The target is a NIPSNAP domain-containing protein from Bacilli.

Target sequence: MEVRLTKYRIKEGKSKRVDEWMDMLNENMDKVLIILKNENLYVETMFREKSSDGEFLYWYAIKGREVEVELTEEETNNKNEIIKKHMEFWEECIVPEEQPVINTEVVMIPKNIQEKMN

Starting nanobody, numbered sequentially along the chain: QVQLQESGGGLVQAGSSLRLACAATGSTDGIWKQGWYRQAPGKQRGMVAIIKSSGGTEYADSVKGRFTISRDNAKNTVYLQMNSLKPEDTATYYCHAKAFDEDFFYLKVLEYWGQGTQVTVSS

Predicted starting complex, target first:
Amino acid sequence: MEVRLTKYRIKEGKSKRVDEWMDMLNENMDKVLIILKNENLYVETMFREKSSDGEFLYWYAIKGREVEVELTEEETNNKNEIIKKHMEFWEECIVPEEQPVINTEVVMIPKNIQEKMN
Amino acid sequence: QVQLQESGGGLVQAGSSLRLACAATGSTDGIWKQGWYRQAPGKQRGMVAIIKSSGGTEYADSVKGRFTISRDNAKNTVYLQMNSLKPEDTATYYCHAKAFDEDFFYLKVLEYWGQGTQVTVSS
């Protein structure tokens, strides 16, 4: 099980496009969840912060070990559609090359929940 | 893996037109952005035209209004229609594609390039 937090800098003037990006993900949650199933992601959360140093997107994820997932043709097409939109927004809105992974100190998951994450 | 094959280059007179094609084969389902770049001798490779899976396009200022990029999804082929060619358009033209990796969690971008096709525009 891997827990990761990555910090991304949002490009100047792209705050509204990031709003549209988040709306796209929320409006297509059924297709987003196919992505999570296919990659064995248990949790994926995005946070946004605006500060004197800039505007940032934080990407928090909990991923299980790799598993074989069999998707239908429809599921595959639906997930690929969302991934492509996601990649376009990411390239438009996020400053490249400055994507530090934030150090993970402690992961606290109750035993009964952790047993469902493998 | 994705393989890109360019065609349609050649030698033409100024004012003529050419149409370049870039056929993509292999694991093409993950391609989300394609385009054309060019490189003249002694210069850096520069963007000419880009087409996104959303249909959005971008052009270098030097080719706006003269060049048009398009895509045939059934053939996995991207075209560059080059009209009103000038000697300054002389270059090797390269097809380019970006694809996502199946490891979406890491946001890994794969880039592919063709071998290039020569376009020479004589005055």

All structures and binding outcomes here are computed predictions, and none has been measured experimentally.

## Trial 1: Ser54Arg and Tyr106Gln

With Ser54Arg in CDR2 and Tyr106Gln in CDR3, the variant is predicted to bind far worse than the incumbent, here the starting nanobody. Ser54 hydrogen-bonds to the target's Glu88, while Tyr106 hydrogen-bonds to its Glu2 and rests against its Arg4. The variant cannot be placed reliably, so its contacts are unknown and either replacement could be responsible.

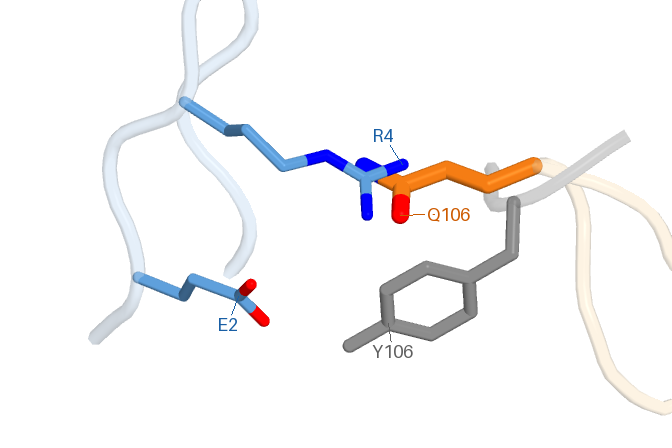
Tyr106Gln laid onto the earlier pose near Glu2 and Arg4, with the old side chain gray, the new one orange and target residues blue. Here and below, any dashes link polar atoms that lie close in one sampled model; only those that persist from model to model count as bonds in the text.

## Trial 2: Asp103Gly

With Asp103Gly in CDR3, predicted affinity increases. Asp103 holds a negative charge close to the target's Glu66, whereas glycine only grazes the target's Glu39 and Ile83. Relief of that repulsion is a plausible explanation, though a partial one, because the binder's Glu102 now approaches Glu66 instead. Glycine's flexibility may also help the loop settle. This variant becomes the incumbent.

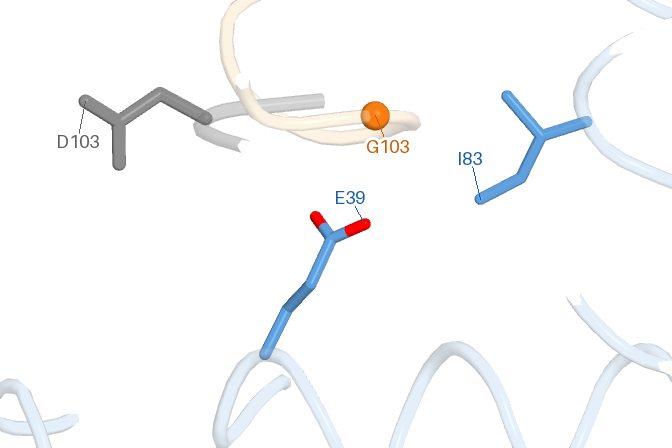
Asp103Gly by the target's Glu39 and Ile83, with the old binder laid onto the new pose.

## Trial 3: Ser54Ala and Gly103Ile

The pairing of Ser54Ala in CDR2 and Gly103Ile in CDR3 is predicted to be strongly affinity-reducing, and it yields no trustworthy binding geometry. Alanine lacks the hydroxyl that serine offers the target's Glu88, and isoleucine puts a branched side chain where glycine just brushes the target. Lost hydrogen bonding and crowding are both possible causes.

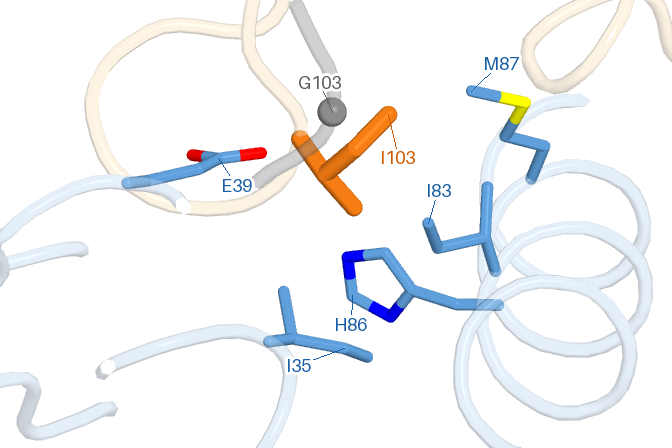
Gly103Ile among the target's Ile35, Glu39, Ile83, His86 and Met87.

## Trial 4: Lys33Asp and Glu102Asn

Between the variant carrying Lys33Asp in CDR1 and Glu102Asn in CDR3 and the incumbent, the better predicted binder is the incumbent, by far. Glu102Asn removes a like charge near the target's Glu66, but Lys33Asp turns a salt-bridge partner of the target's Glu91 into another acid. I suspect the charge reversal, although the variant's placement is too uncertain to check and neither replacement is tested alone.

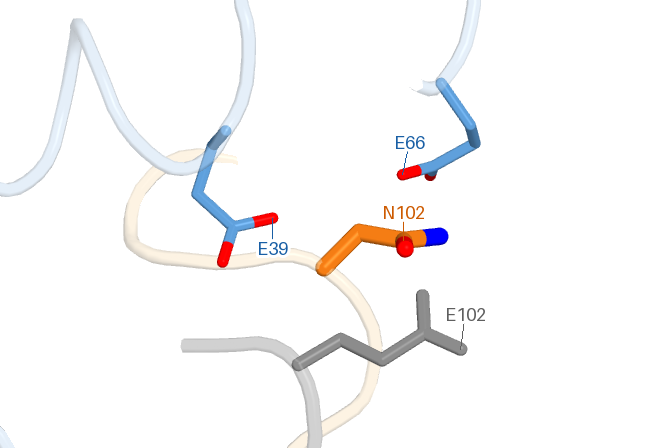
Glu102Asn near the target's Glu39 and Glu66.

## Trial 5: Ile31Val and Leu107Thr

Given Ile31Val in CDR1 and Leu107Thr in CDR3, affinity will probably fall sharply. Ile31 makes a backbone hydrogen bond to the target's Lys84, which valine hardly reaches. Leu107 nestles against the target's Trp59, Met87 and Trp90, while threonine keeps only Met87. A shorter, polar side chain seems poorly suited to this aromatic patch, though both replacements lose something.

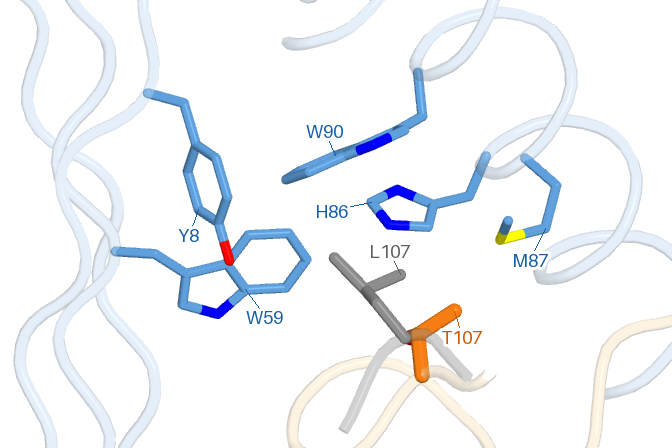
Leu107Thr among the target's Tyr8, Trp59, His86, Met87 and Trp90.

## Trial 6: Ser53Met

The prediction for Ser53Met in CDR2 is strongly affinity-reducing. Serine hydrogen-bonds to the target's Glu88, and methionine gives that up to lean on the target's Lys84. The binder's Asp29 also loses its backbone bond to Lys84, and its Phe100 leaves Asn80 and Lys84. The longer, nonpolar side chain seems to unsettle several loops along this target helix.

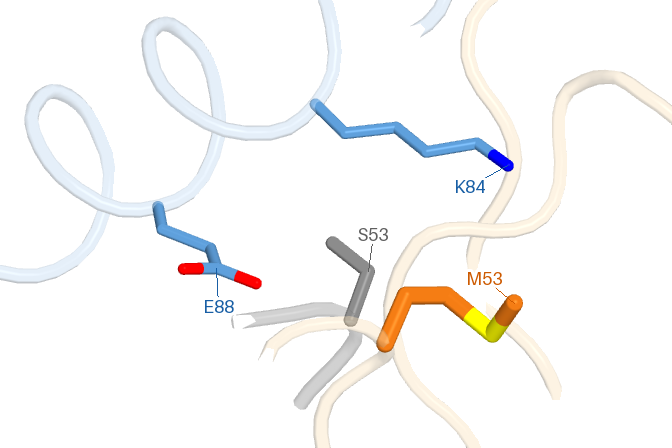
Ser53Met beside the target's Lys84 and Glu88.

## Trial 7: Asp29Asn and Gly103Arg

Set against a variant with Asp29Asn in CDR1 and Gly103Arg in CDR3, the incumbent is predicted to bind far better. Asn29 keeps the backbone hydrogen bond to the target's Lys84. Arg103 gains a salt bridge to the target's Glu66, and the binder's Glu102 no longer sits near that acid. These contacts look favorable and do not explain the result. Losing glycine's flexibility is one possibility.

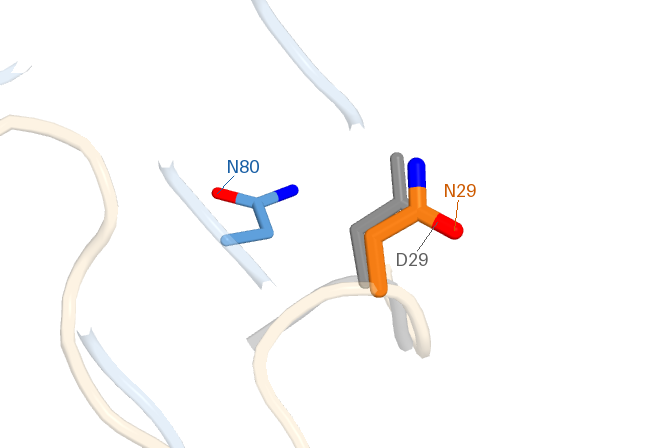
Asp29Asn near the target's Asn80.

## Trial 8: Ser54Asn

With Ser54Asn in CDR2, expect affinity to drop steeply. Asparagine retains serine's hydrogen bonding to the target's Glu88 and also presses against it. The losses lie elsewhere: the binder's Asp29, Lys52 and Phe100 give up contacts with the target's Lys84, Glu88 and Asn80, respectively. Accommodating the amide may shift the surrounding loops, so preserving a local hydrogen bond is apparently not enough.

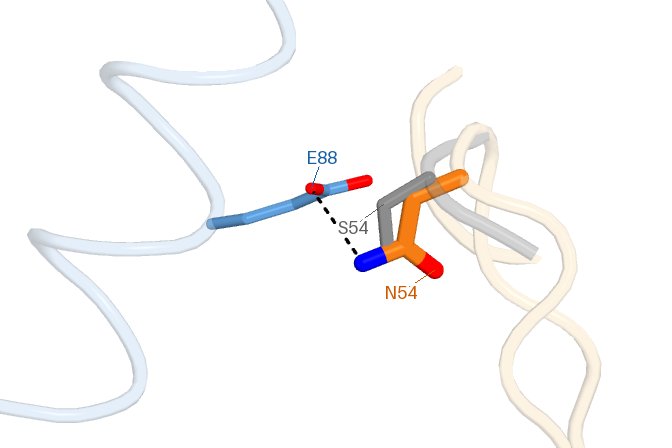
Ser54Asn next to the target's Glu88.

## Trial 9: Asp29Glu and Trp32Phe

Together, Asp29Glu and Trp32Phe in CDR1 are predicted to be affinity-reducing. Glu29 preserves the backbone bond to the target's Lys84, as a main-chain interaction can with a different side chain. Trp32 lies across the target's Lys84, Met87, Glu88 and Glu91, but phenylalanine misses Glu88. The binder's Lys33 also sits less snugly against Glu91. The smaller ring may cover this helix less well.

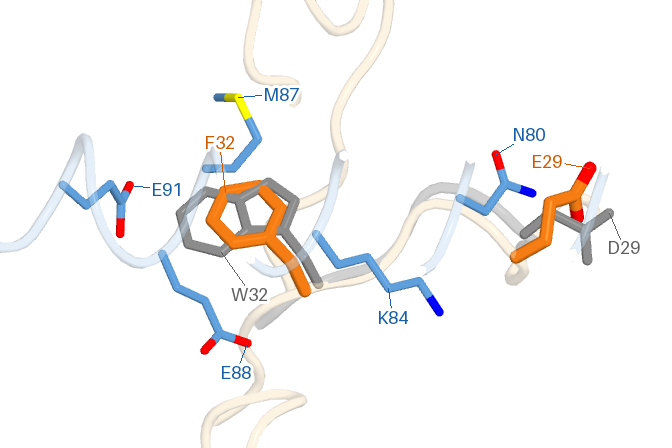
Trp32Phe and Asp29Glu with the target's Asn80, Lys84, Met87, Glu88 and Glu91.

## Trial 10: Trp32Phe and Ser53Arg

Combining Trp32Phe in CDR1 with Ser53Arg in CDR2 makes the variant a far weaker predicted binder than the incumbent, with no dependable arrangement on the target. Arginine might seem a natural partner for the target's Glu88, but like methionine it is much longer than the serine bonded there. Position 53 may have little room, although the ring change confounds that reading.

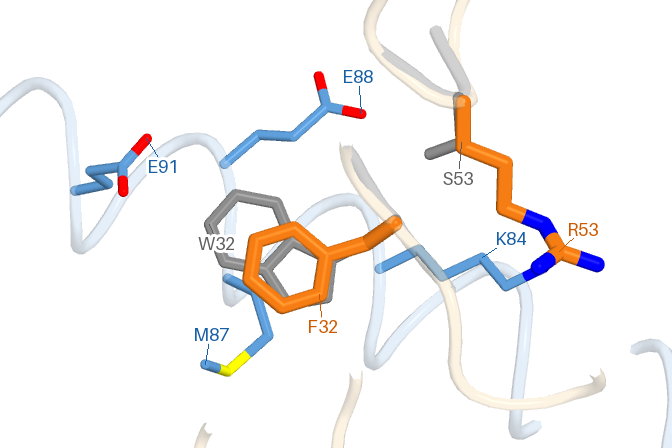
Trp32Phe and Ser53Arg laid onto the earlier pose by the target's Lys84, Met87, Glu88 and Glu91.

## Trial 11: Trp32Phe

With Trp32Phe alone, affinity will probably decrease. Phenylalanine here reaches the same target residues as tryptophan, while close packing against the target's Glu91 passes from the binder's Lys33 to its Lys98. The contacts say little about the cause, but the larger indole may fit more fully. This replacement could account for the loss in trial 9, while the steeper loss in trial 10 implicates Ser53Arg too.

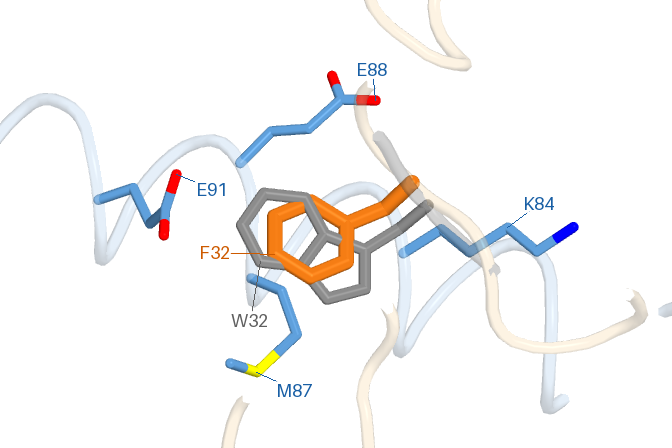
Trp32Phe against the target's Lys84, Met87, Glu88 and Glu91.

## Trial 12: Trp32Gln and Leu107Pro

Trp32Gln in CDR1 plus Leu107Pro in CDR3 comes out as strongly affinity-reducing in the prediction, and the complex cannot be modelled with confidence. Glutamine removes the ring lying along the target's helix. Proline constrains the backbone and replaces the leucine that reaches the target's Trp59 and Trp90. Either loss of hydrophobic surface could be costly.

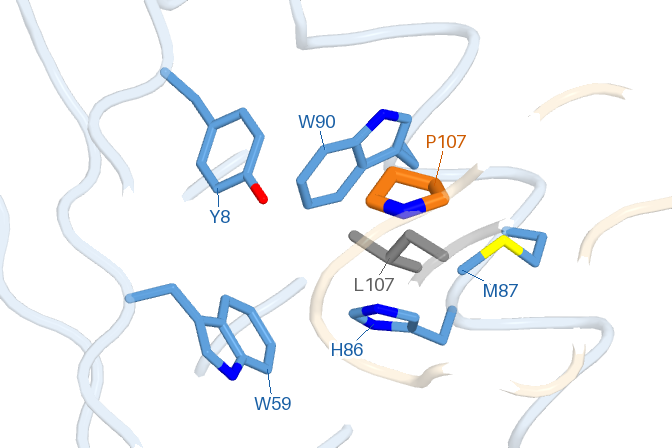
Leu107Pro among the target's Tyr8, Trp59, His86, Met87 and Trp90.

## Trial 13: Phe105Trp and Tyr106Ala

Of the incumbent and the CDR3 variant with Phe105Trp and Tyr106Ala, the better predicted binder is the variant. Trp105 keeps phenylalanine's contacts with the target's Glu2, Arg4, Leu41, Ala61 and Lys63 and its backbone bond to Glu39, and adds a backbone hydrogen bond with Arg4. Ala106 makes no lasting contact, giving up tyrosine's hold on Glu2 and Lys63.

The larger ring may fill this largely strand-built site better, perhaps helped by a smaller neighbor, but their contributions cannot be separated. Both replacements enter the incumbent.

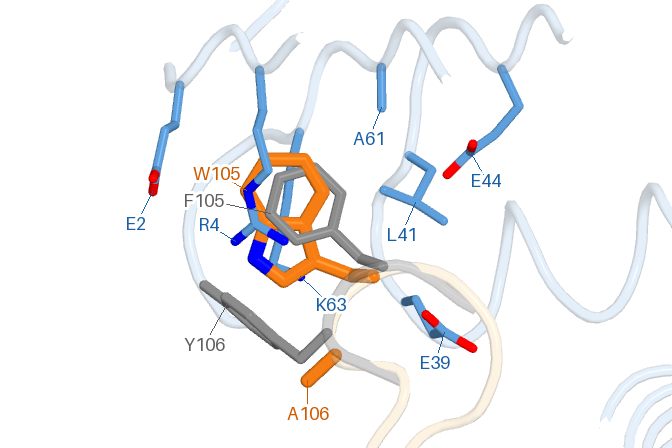
Phe105Trp and Tyr106Ala with the target's Glu2, Arg4, Glu39, Leu41, Glu44, Ala61 and Lys63.

## Trial 14: Gly30Ser and Ser54Tyr

With Gly30Ser in CDR1 and Ser54Tyr in CDR2, affinity is expected to rise. Position 30 only skims the target's Lys84 either way. Tyr54 spreads over the target's Glu81, Lys84, Lys85 and Glu88 and keeps a backbone bond to Glu88. The binder's Ile31 and Gly55 gain backbone bonds to Lys84 and Glu88, respectively, while its Ser53 loses its side-chain bond to Glu88.

The ring plausibly benefits from lying on the nonpolar stems of these charged side chains, though Ser30 may contribute. Both replacements carry forward.

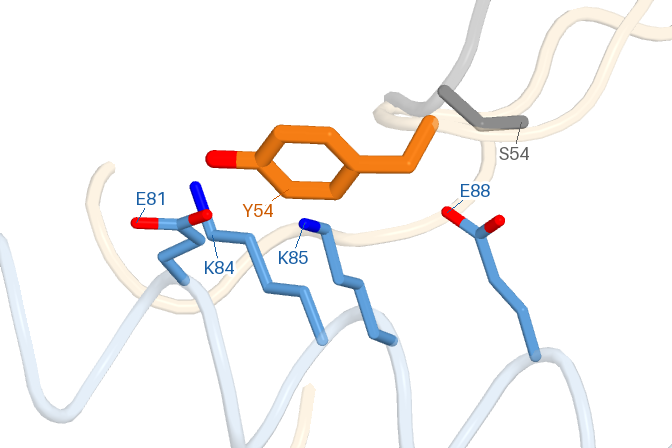
Ser54Tyr against the target's Glu81, Lys84, Lys85 and Glu88.

## Trial 15: Lys98Val and Phe104Leu

Lys98Val with Phe104Leu, both in CDR3, is predicted to be affinity-reducing. Valine forfeits Lys98's salt bridge to the target's Glu91. Leucine keeps Phe104's contacts with the target's Ile35, Trp59 and His86, and the backbone bond to Glu39, but misses Leu36 and Glu44. The binder's Lys52 picks up a salt bridge to Glu91 and its Gly103 a backbone bond to Glu39, apparently too little to compensate.

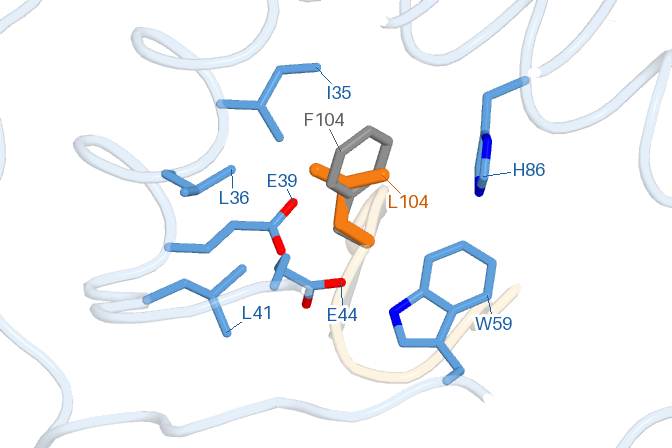
Phe104Leu among the target's Ile35, Leu36, Glu39, Leu41, Glu44, Trp59 and His86.

## Trial 16: Tyr54Trp

Comparing Tyr54Trp in CDR2 with the incumbent, the prediction favors the incumbent by a wide margin. Tryptophan still touches the target's Lys85 and Glu88 but loses Glu81 and Lys84, and the binder's positions 54 and 55 both lose their backbone bonds to Glu88. The indole seems unable to lie as tyrosine does, suggesting that shape matters more here than aromatic size.

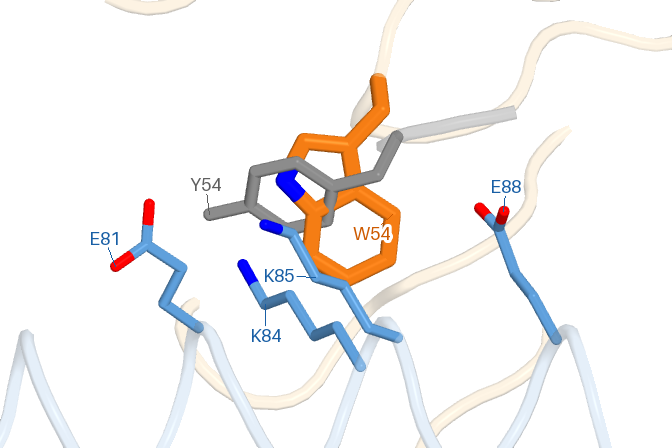
Tyr54Trp by the target's Glu81, Lys84, Lys85 and Glu88.

## Trial 17: Lys52Arg

With Lys52Arg in CDR2, affinity will probably stay about the same. Both long, positive side chains rest against the target's Glu88, so they seem interchangeable, even though the binder's Phe100 slips off the target's Met87. The incumbent keeps lysine.

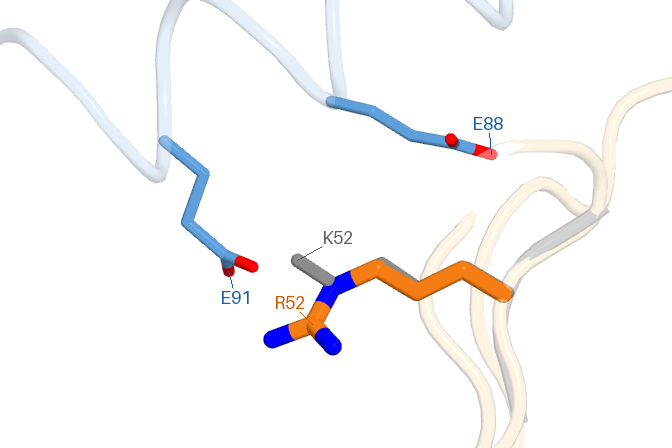
Lys52Arg near the target's Glu88 and Glu91.

## The resulting design

The best design is the trial 14 variant, which carries Gly30Ser, Ser54Tyr, Asp103Gly, Phe105Trp and Tyr106Ala. It is predicted to bind far better than the starting nanobody, with a confidently modelled interface.

Final sequence: QVQLQESGGGLVQAGSSLRLACAATGSTDSIWKQGWYRQAPGKQRGMVAIIKSYGGTEYADSVKGRFTISRDNAKNTVYLQMNSLKPEDTATYYCHAKAFDEGFWALKVLEYWGQGTQVTVSS

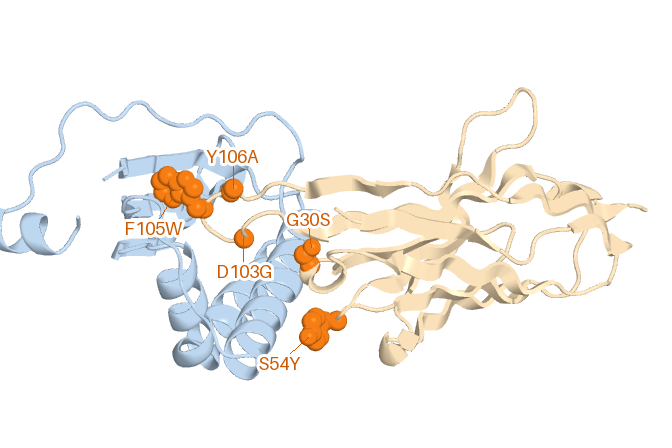
The whole final complex, with the target pale blue, the binder pale orange and side chains that differ from the start as orange spheres.

## What the predictions favor

Along the target helix bearing Lys84, Glu88 and Glu91, the predictions favor tryptophan at binder position 32, a small serine at 53 and tyrosine at 54, the last tested alongside Ser30. The binder's Phe100 and backbone hydrogen bonds from CDR1 and CDR2 add to this grip. Lysines at 33 and 98 pair with Glu91, and position 52 accepts lysine or arginine.

In CDR3, they favor glycine at 103 followed by substantial hydrophobic side chains: Phe104 against the target's Ile35, Trp59 and His86, Trp105 by its Arg4, Leu41 and Ala61, and Leu107 against its Trp59 and Trp90. Alanine suffices at 106 when tryptophan precedes it.

The clearest things to avoid, each tested alone, are aspartate at 103, phenylalanine at 32, methionine at 53, and asparagine or tryptophan at 54. Paired replacements also argue, less firmly, against bulk at 103, smaller side chains at 104 or 107, and removing the lysines that face the target's Glu91.